# A nanobody on the maturase-specific domain: sixteen candidates, one at a time

The starting design is a nanobody that sits across a helical, strongly basic face of its target, the group II intron maturase-specific domain-containing protein from Bacillales. Maturases help group II introns fold and splice. Everything here about structure or binding was computed; none of it was observed at the bench.

Target sequence: MRSIRGKIKEVTAPRNRLYWSMGKMVAELNPMIRGWRNYYRLDPFSGNILRKIDVYVRVRLMLFWNKKHRKRNKHGKMRVIARIAKWSGLQRVAIG

Starting nanobody sequence: QVQLQESGGGLVQAGGSLRLSCAASGRIDSIYMMGWFRQAPGKEREFVAAIDWSEGSTYDADSVKGRFAISRDNAKNTVYLQMNSLKPEDTAVYYCAAEVVLRTGGGLKEEYYWGQGTQVTVSS

Co-folded model of the target and the binder:
Amino acid sequence: MRSIRGKIKEVTAPRNRLYWSMGKMVAELNPMIRGWRNYYRLDPFSGNILRKIDVYVRVRLMLFWNKKHRKRNKHGKMRVIARIAKWSGLQRVAIG
Amino acid sequence: QVQLQESGGGLVQAGGSLRLSCAASGRIDSIYMMGWFRQAPGKEREFVAAIDWSEGSTYDADSVKGRFAISRDNAKNTVYLQMNSLKPEDTAVYYCAAEVVLRTGGGLKEEYYWGQGTQVTVSS
């Protein structure tokens, strides 16, 4: 059984997707994120877990960015990459 | 209270160059980062380049790699985008974006702003 984190990794980790833009990667993740948000929207006990999932998404996007730019020796900070992802349309699993 | 003023857009032939500028003004305690996005007709807004204000580290999209360079002038709260080897596919409205810290009555607050955009048109 694959976890939510495992499914995020399956989308973001493949090396043959390193040519994707941040916008393309975000567009592939957003349907999954919206699905999880809708599934858990009425569960009063899931909020902290969902926020941890949103953190994991940002970590995976940082790894994606750093791996794709490895040849240019450009490592990015998570805060900056997360802002770029948000400005590129990244959705959140946690609503509040 | 914070305004982003873009300039430097225009019409240029393919292979040409333009330099965009974006100055941040207003009551700004500090800048975290500034950058550029663009939007062509019928397409979603896309990331072009950004610069982290604390260390000057730069970030760029693959589509502009090696052709565009972002830089800054800390004294003027201004970011620049040098665009070289322009292609018709670069035609878009270019938006400046900034993440800043504002001093408020309740303390420091992170806010972000978009400029109104400047048109860049690259003819073949």

Residues are numbered sequentially along each chain, not by an antibody numbering scheme.

In the starting model, the binder met two kinds of surface. One was greasy: binder F37, A97, Y112 and W114 lay against target W87, binder F47 covered W65 and I84, and binder M33 reached V80, R83 and W87. Binder Y59, in CDR2, touched W65, G76, V80 and I84, and its side chain hydrogen-bonded to the backbone of K77.

The other surface was charged. Binder D52 formed salt bridges with K77 and R79 while resting on V80, and E55 paired with K77. D60 paired with R72 and K74, D62 with K68 and R72, and E99 with R83. Binder T58 hydrogen-bonded to K74. One feature looked awkward: binder K65 lay beside target R72, which carries the same charge.

Each candidate below was built on the incumbent, the best design up to that point.

## 1. Y59F with A98V

The first candidate carried two substitutions. Y59, in CDR2, had the contacts just described. A98, in CDR3, only grazed target W87.

Together, Y59F and A98V were predicted to destabilize the complex with the target, so the starting design remained the incumbent.

F59 still lay against W65 and V80, and now K77, but the hydrogen bond to the K77 backbone was gone. V98 touched W87 as lightly as alanine had. Elsewhere, binder Y32 came to rest on R83 and E99 on W87. Phenylalanine has no hydroxyl, so the lost hydrogen bond may explain the result, though the pair cannot rule out a cost from A98V.

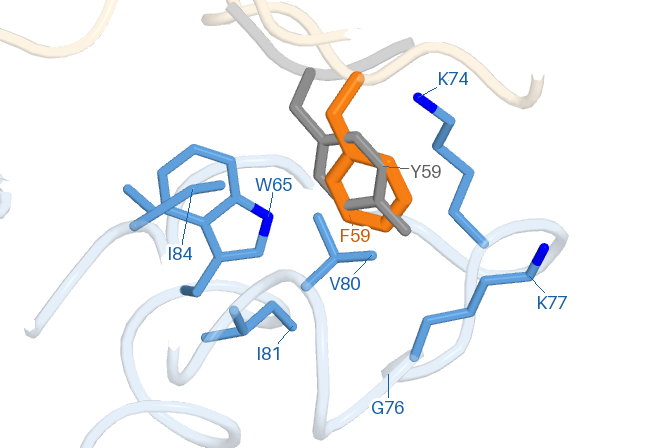
Close-up of Y59F, with the old side chain in gray, the new one in orange and target residues W65, K74, G76, K77, V80, I81 and I84 in blue. Each close-up shows one of several predicted models, with close polar atoms joined by dashes; the description keeps to bonds found in a majority of the models.

## 2. E55D

This candidate changed one CDR2 residue. In the incumbent, binder E55 formed a salt bridge with target K77.

Against the incumbent, E55D was the likely winner on predicted binding. It became the new incumbent, and D55 was carried forward.

D55 kept the salt bridge with K77. Binder F37 also gained contact with S88, and E99 with W87. Aspartate has the same charge as glutamate on a shorter side chain, which suits a basic partner equally well, but the modelled contacts do not show why shorter should be better.

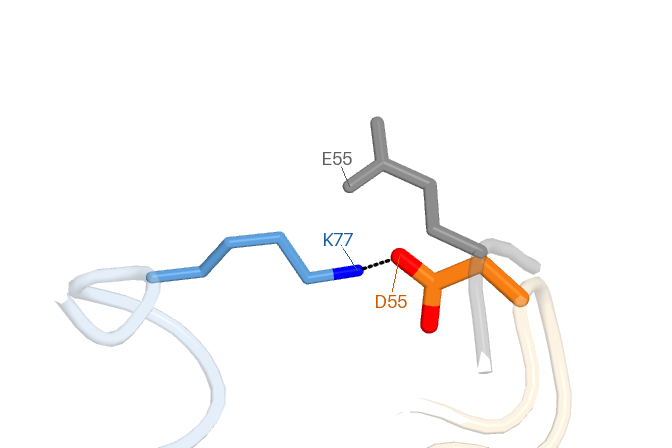
Close-up of E55D beside target residue K77.

## 3. Y32K with M33A

Both substitutions fell in CDR1. Binder Y32 lay against target R83, while M33 covered V80, R83, I84 and W87.

For binding to the target, the pair was predicted to be harmful, and the incumbent stayed in place.

K32 made only marginal contact with R83, and A33 kept R83 and W87 but lost V80 and I84. Binder E44 gained a hydrogen bond to target S21 and contact with K24, and A50 reached W87. Against that, F37 lost S88, D52 lost V80, and D55 lost its salt bridge with K77. The loss of that charge pairing is a plausible reason for the decline, but the two substitutions cannot be separated.

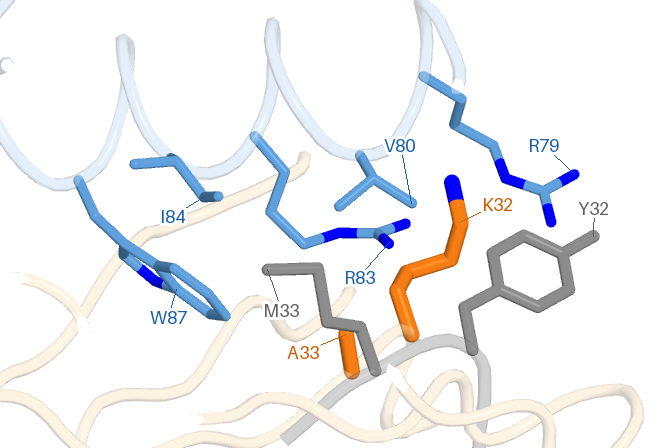
Close-up of Y32K and M33A with target residues R79, V80, R83, I84 and W87.

## 4. Y59Q

This candidate returned to CDR2 with a single substitution. In the incumbent, binder Y59 lay against target W65, V80 and I84.

Relative to the incumbent, Y59Q was predicted to make the interaction with the target much weaker. The incumbent was kept.

The model did not place Q59 reliably, so its contacts cannot be described. Glutamine is polar and has no aromatic ring, which probably makes it a poor match for the greasy surface that tyrosine had covered.

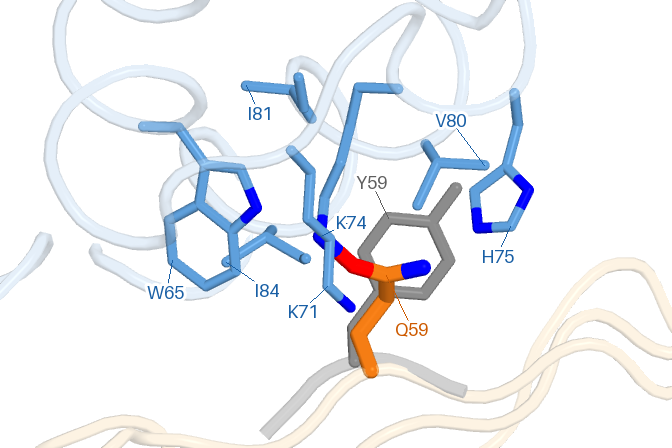
Close-up of Y59Q with target residues W65, K71, K74, H75, V80, I81 and I84.

## 5. D52Q with Y112N

Here one substitution lay in CDR2 and the other in CDR3. In the incumbent, binder D52 rested on target V80 and Y112 lay against W87.

The pair was predicted to leave the complex with the target about as stable as before, so neither substitution was carried forward.

Q52 made slight contact with K77 and V80, while N112 exchanged the tyrosine's contact for a hydrogen bond to W87. Binder D60 gained a salt bridge with R72, and E99 lost its contact with W87. Gains and losses may have offset each other, but the pair does not show what either substitution did alone.

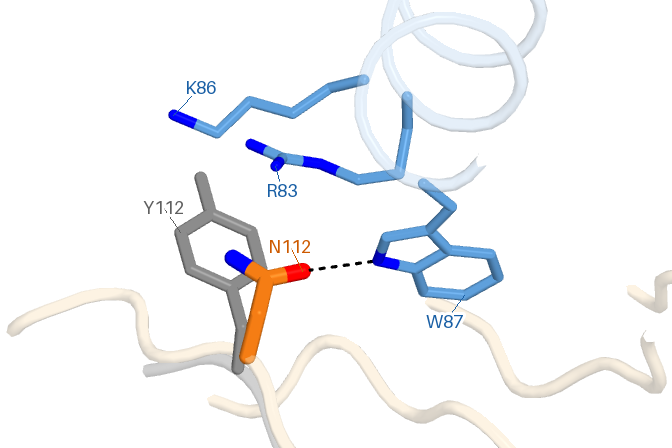
Close-up of Y112N with target residues R83, K86 and W87.

## 6. A98Y with Y112M

Both changes were in CDR3, and both old residues faced target W87: binder A98 grazed it, and Y112 lay firmly against it.

Against the incumbent, this candidate likely lost on predicted binding, and the incumbent stood.

Y98 still only grazed W87, despite its much larger side chain, and M112 remained in contact with the same tryptophan. Binder D52 gained a salt bridge with R79, while E99 gained one with K86 and a hydrogen bond to W87. These additions would suggest improvement, so the contacts do not explain the result.

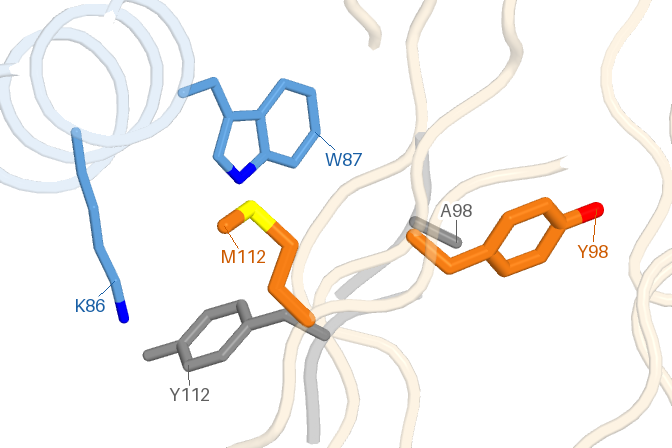
Close-up of A98Y and Y112M with target residues K86 and W87.

## 7. Y32F with S57A

This candidate removed two hydroxyl groups. Binder Y32, in CDR1, lay against target R83, and S57, in CDR2, made slight contact with K77.

For binding to the target, the pair was predicted to be harmful. The incumbent was unchanged.

F32 kept its place against R83, whereas A57 had no lasting contact with the target. Binder E110 gained a salt bridge with R83, and E99 lost contact with W87. Nothing in this exchange clearly accounts for the decline, and the pair leaves its source open.

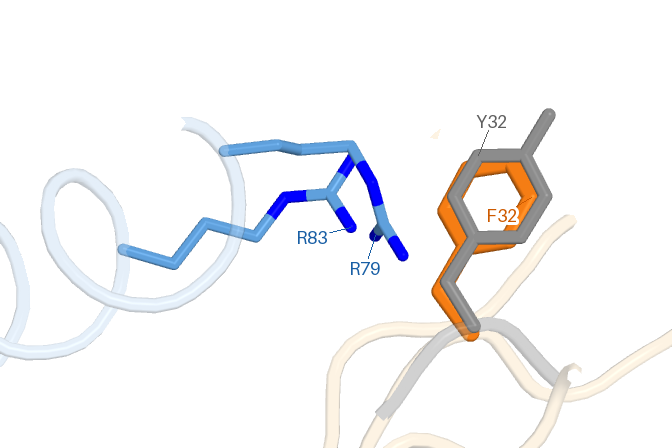
Close-up of Y32F with target residues R79 and R83.

## 8. T58N

This was a single substitution in CDR2. Binder T58 had no lasting target contact in the incumbent, although it had hydrogen-bonded to K74 in the starting model.

Relative to the incumbent, T58N was predicted to make the interaction with the target neither stronger nor weaker, and it was not carried forward.

The backbone of N58 hydrogen-bonded to target K74. The side chain of binder R45 hydrogen-bonded to the backbone of W87, and D52 and D60 gained salt bridges with R79 and R72. Meanwhile, E99 no longer lay against R83, nor Y112 against W87. The new bond at position 58 did not come from the asparagine side chain, which may be why the substitution itself mattered little.

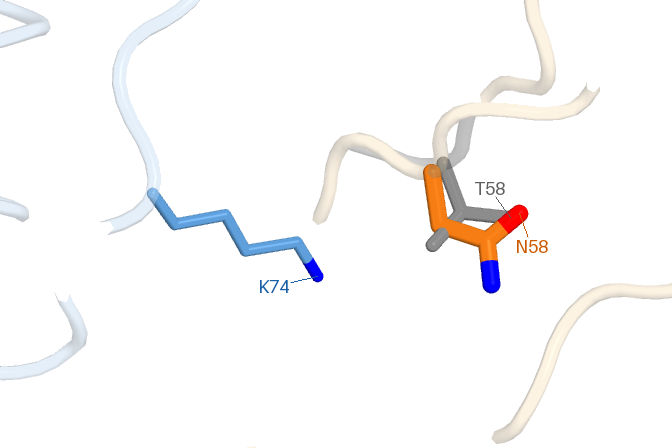
Close-up of T58N beside target residue K74.

## 9. Y112W

This candidate tested position 112, in CDR3, on its own. Binder Y112 lay against target W87.

Y112W was predicted to destabilize the complex with the target, leaving the incumbent as it was.

W112 lay against the same tryptophan, and binder E99 lost its contact there. The larger aromatic side chain gained no new partner, so its extra bulk may have been a cost without a return.

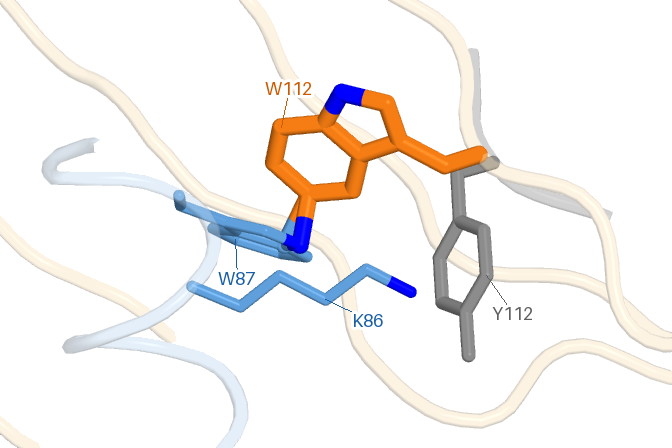
Close-up of Y112W with target residues K86 and W87.

## 10. T58D with Y112D

Two acids were introduced together. In the incumbent, binder T58 had no lasting target contact, and Y112 lay against target W87.

Against the incumbent, the pair was the likely winner on predicted binding. Both D58 and D112 were carried forward, alongside D55.

D58 formed a salt bridge with K74, and its backbone hydrogen-bonded to the same residue. D112 formed salt bridges with R83 and K86, hydrogen-bonded to W87 and still lay against it. Negative side chains facing positive ones probably explain the gain, though the share owed to each aspartate is unknown.

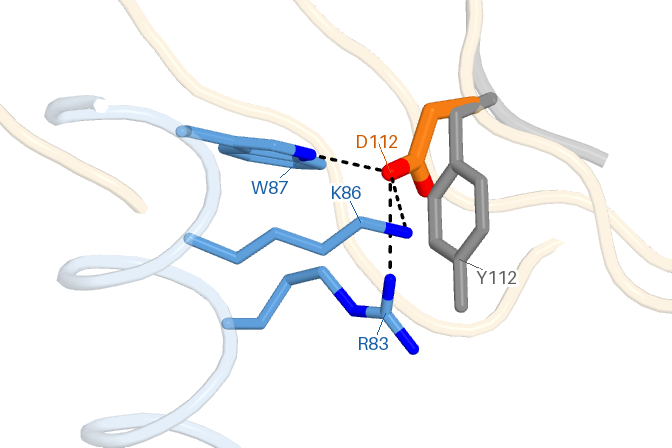
Close-up of Y112D with target residues R83, K86 and W87.

## 11. G35D with D58E

Binder G35, in CDR1, grazed target W87. D58, in CDR2, held K74 through its salt bridge and backbone hydrogen bond.

For binding to the target, the pair was predicted to be severely harmful, so G35 and D58 were retained.

Neither new residue was placed reliably, so there are no contacts to compare. Glycine has no side chain, and putting a charged one in its place may have been disruptive. The longer acid at 58 could also have contributed.

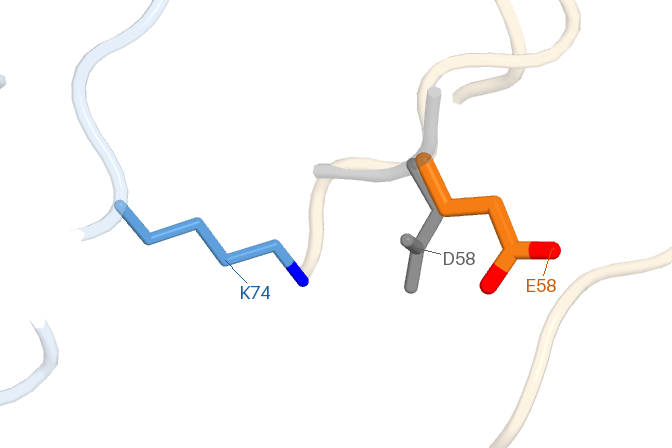
Close-up of D58E, laid onto the earlier design's pose, beside target residue K74.

## 12. Y32K with M33A, on the new incumbent

The CDR1 pair from the third candidate came up again, now in a binder with D58 and D112. Y32 only grazed target R79 here, while M33 lay against V80, R83 and W87.

Relative to the incumbent, the pair was predicted to make the interaction with the target stronger. K32 and A33 were carried forward.

K32 grazed R79 just as tyrosine had, and A33 made only slight contact with W87. Binder Y59 gained contact with I81, while D112 no longer lay against W87. The contacts do not explain a gain. The reversal suggests that the effect of this pair depends on the rest of the binder.

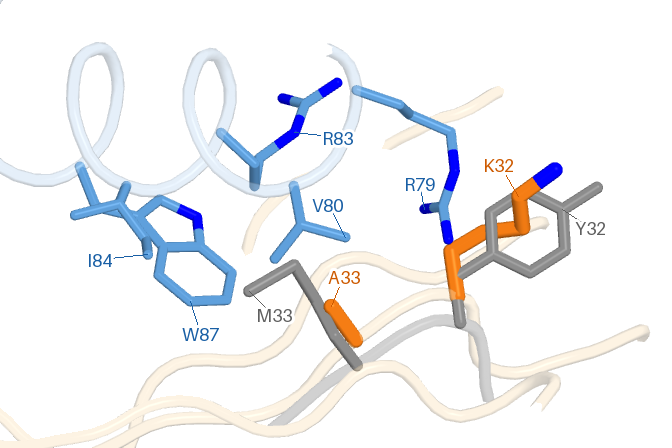
Close-up of Y32K and M33A in the later design, with target residues R79, V80, R83, I84 and W87.

## 13. S57T

This candidate made a small change in CDR2. Binder S57 had slight contact with target K77.

S57T was predicted to leave the complex with the target essentially unchanged, and S57 was kept.

T57 had no lasting contact with the target. With so little contact to lose, a neutral result is unsurprising.

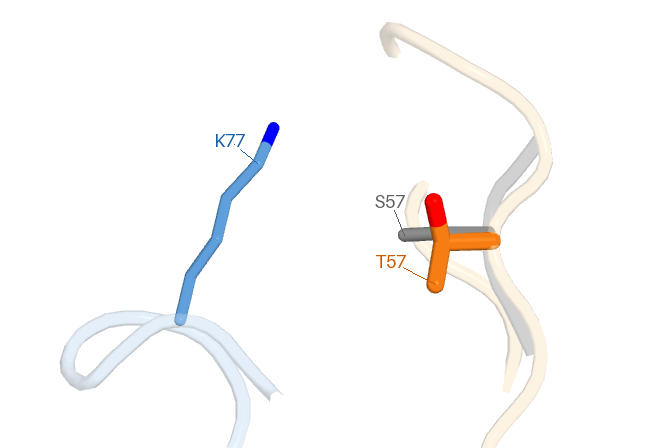
Close-up of S57T beside target residue K77.

## 14. E99D with D112H

Both substitutions altered CDR3 acids. Binder E99 formed salt bridges with target R79 and R83 and lay against R83. D112 formed salt bridges with R83 and K86 and hydrogen-bonded to W87.

Against the incumbent, the pair likely lost on predicted binding, so both original acids stayed.

D99 paired with R83 and K86, hydrogen-bonded to W87 and touched both R83 and W87. H112 kept only W87, through a hydrogen bond and direct contact. Binder A33 gained contact with W87, and D62 a hydrogen bond to H69. R45 lost its bond to the W87 backbone, D52 its salt bridge with K77, and Y59 its contact with I81. Replacing an acid with histidine beside basic residues is a likely cost, but E99D may have contributed.

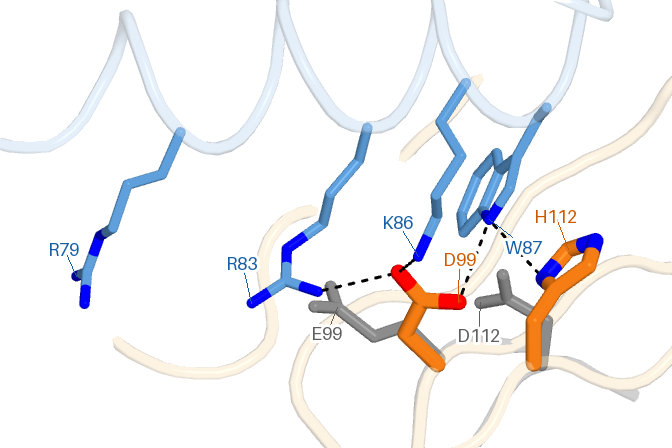
Close-up of E99D and D112H with target residues R79, R83, K86 and W87.

## 15. M34S with Y59N

Binder M34, in CDR1, grazed target W87. Y59 lay against W65, G76, V80, I81 and I84, with its side chain hydrogen-bonded to the K77 backbone.

For binding to the target, this pair was predicted to be severely harmful. The incumbent held.

S34 still grazed W87. N59 touched only W65 and I84, with a hydrogen bond to W65. D112 regained contact with W87, but binder D52 lost its salt bridges with K77 and R79. Asparagine is smaller than tyrosine and not aromatic, so the loss of greasy contact probably mattered, although M34S cannot be excluded.

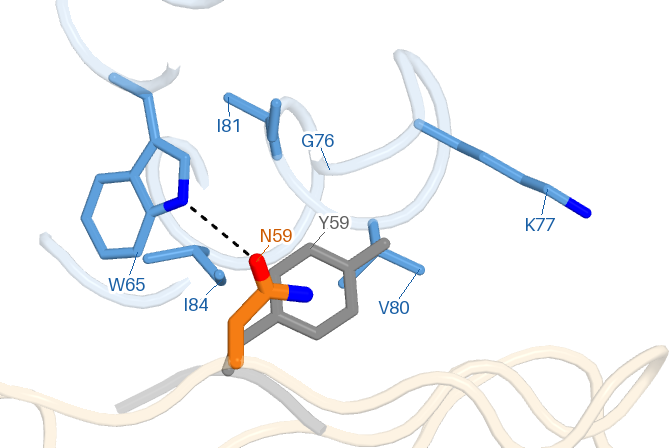
Close-up of Y59N with target residues W65, G76, K77, V80, I81 and I84.

## 16. G56D

The last candidate changed a CDR2 glycine. Binder G56 had no lasting contact with the target.

Relative to the incumbent, G56D was predicted to make the interaction with the target much weaker, and G56 was kept.

D56 did not make lasting contact either. Around it, binder A33 reached R83, D52 paired with R83, and E99 paired with K86. R45 lost its bond to the W87 backbone, A50 its contact with I84, and D52 its salt bridge with K77. Glycine is unusually flexible, so a side chain here may have disturbed the loop.

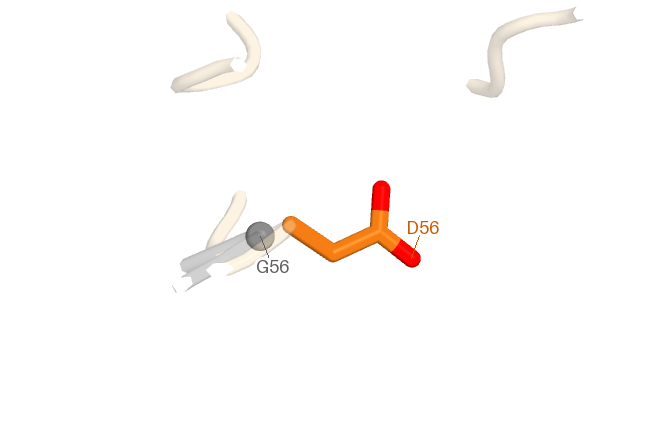
Close-up of G56D, with no target residue close enough to be drawn.

## The final design

The overall best was therefore the design from the twelfth candidate, carrying Y32K, M33A, E55D, T58D and Y112D. Its predicted binding was far better than that of the starting design.

Final nanobody sequence: QVQLQESGGGLVQAGGSLRLSCAASGRIDSIKAMGWFRQAPGKEREFVAAIDWSDGSDYDADSVKGRFAISRDNAKNTVYLQMNSLKPEDTAVYYCAAEVVLRTGGGLKEEDYWGQGTQVTVSS

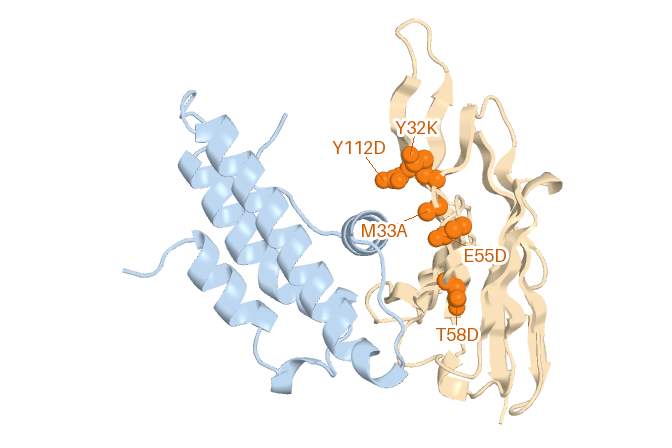
The whole final complex, with the target in pale blue, the binder in pale orange and the side chains that differ from the start as orange spheres.

## What this target wants from a binder

The predictions favor a binder that joins a greasy core to a set of well-placed acids. In the core, binder Y59 matters most among the positions tested. It covers target W65, G76, V80, I81 and I84 and bonds to the K77 backbone. All three replacements were predicted to weaken binding, most severely the polar Q and N, although F and N were tested only in pairs. Binder F37, A97 and W114 against W87, and F47 against W65 and I84, complete the core, but none of these was varied.

Around it, the target's lysines and arginines favor negative side chains. At 55, aspartate was predicted to beat glutamate outright in its pairing with K77. Aspartates at 58, facing K74, and 112, facing R83 and K86, came out ahead together. At 112, tryptophan alone was unfavorable, methionine and histidine lost in pairs, and asparagine tied in one. E99 is best kept, on the weaker evidence of a single pair. D52 also bridges K77 and R79, but its replacement by glutamine, again in a pair, made little difference.

The predictions advise against a side chain at G56, and probably at G35, where the evidence comes from a pair. Position 57 tolerated threonine. K32 with A33 is favored only alongside the later acids, a reminder to retest a substitution when its surroundings change.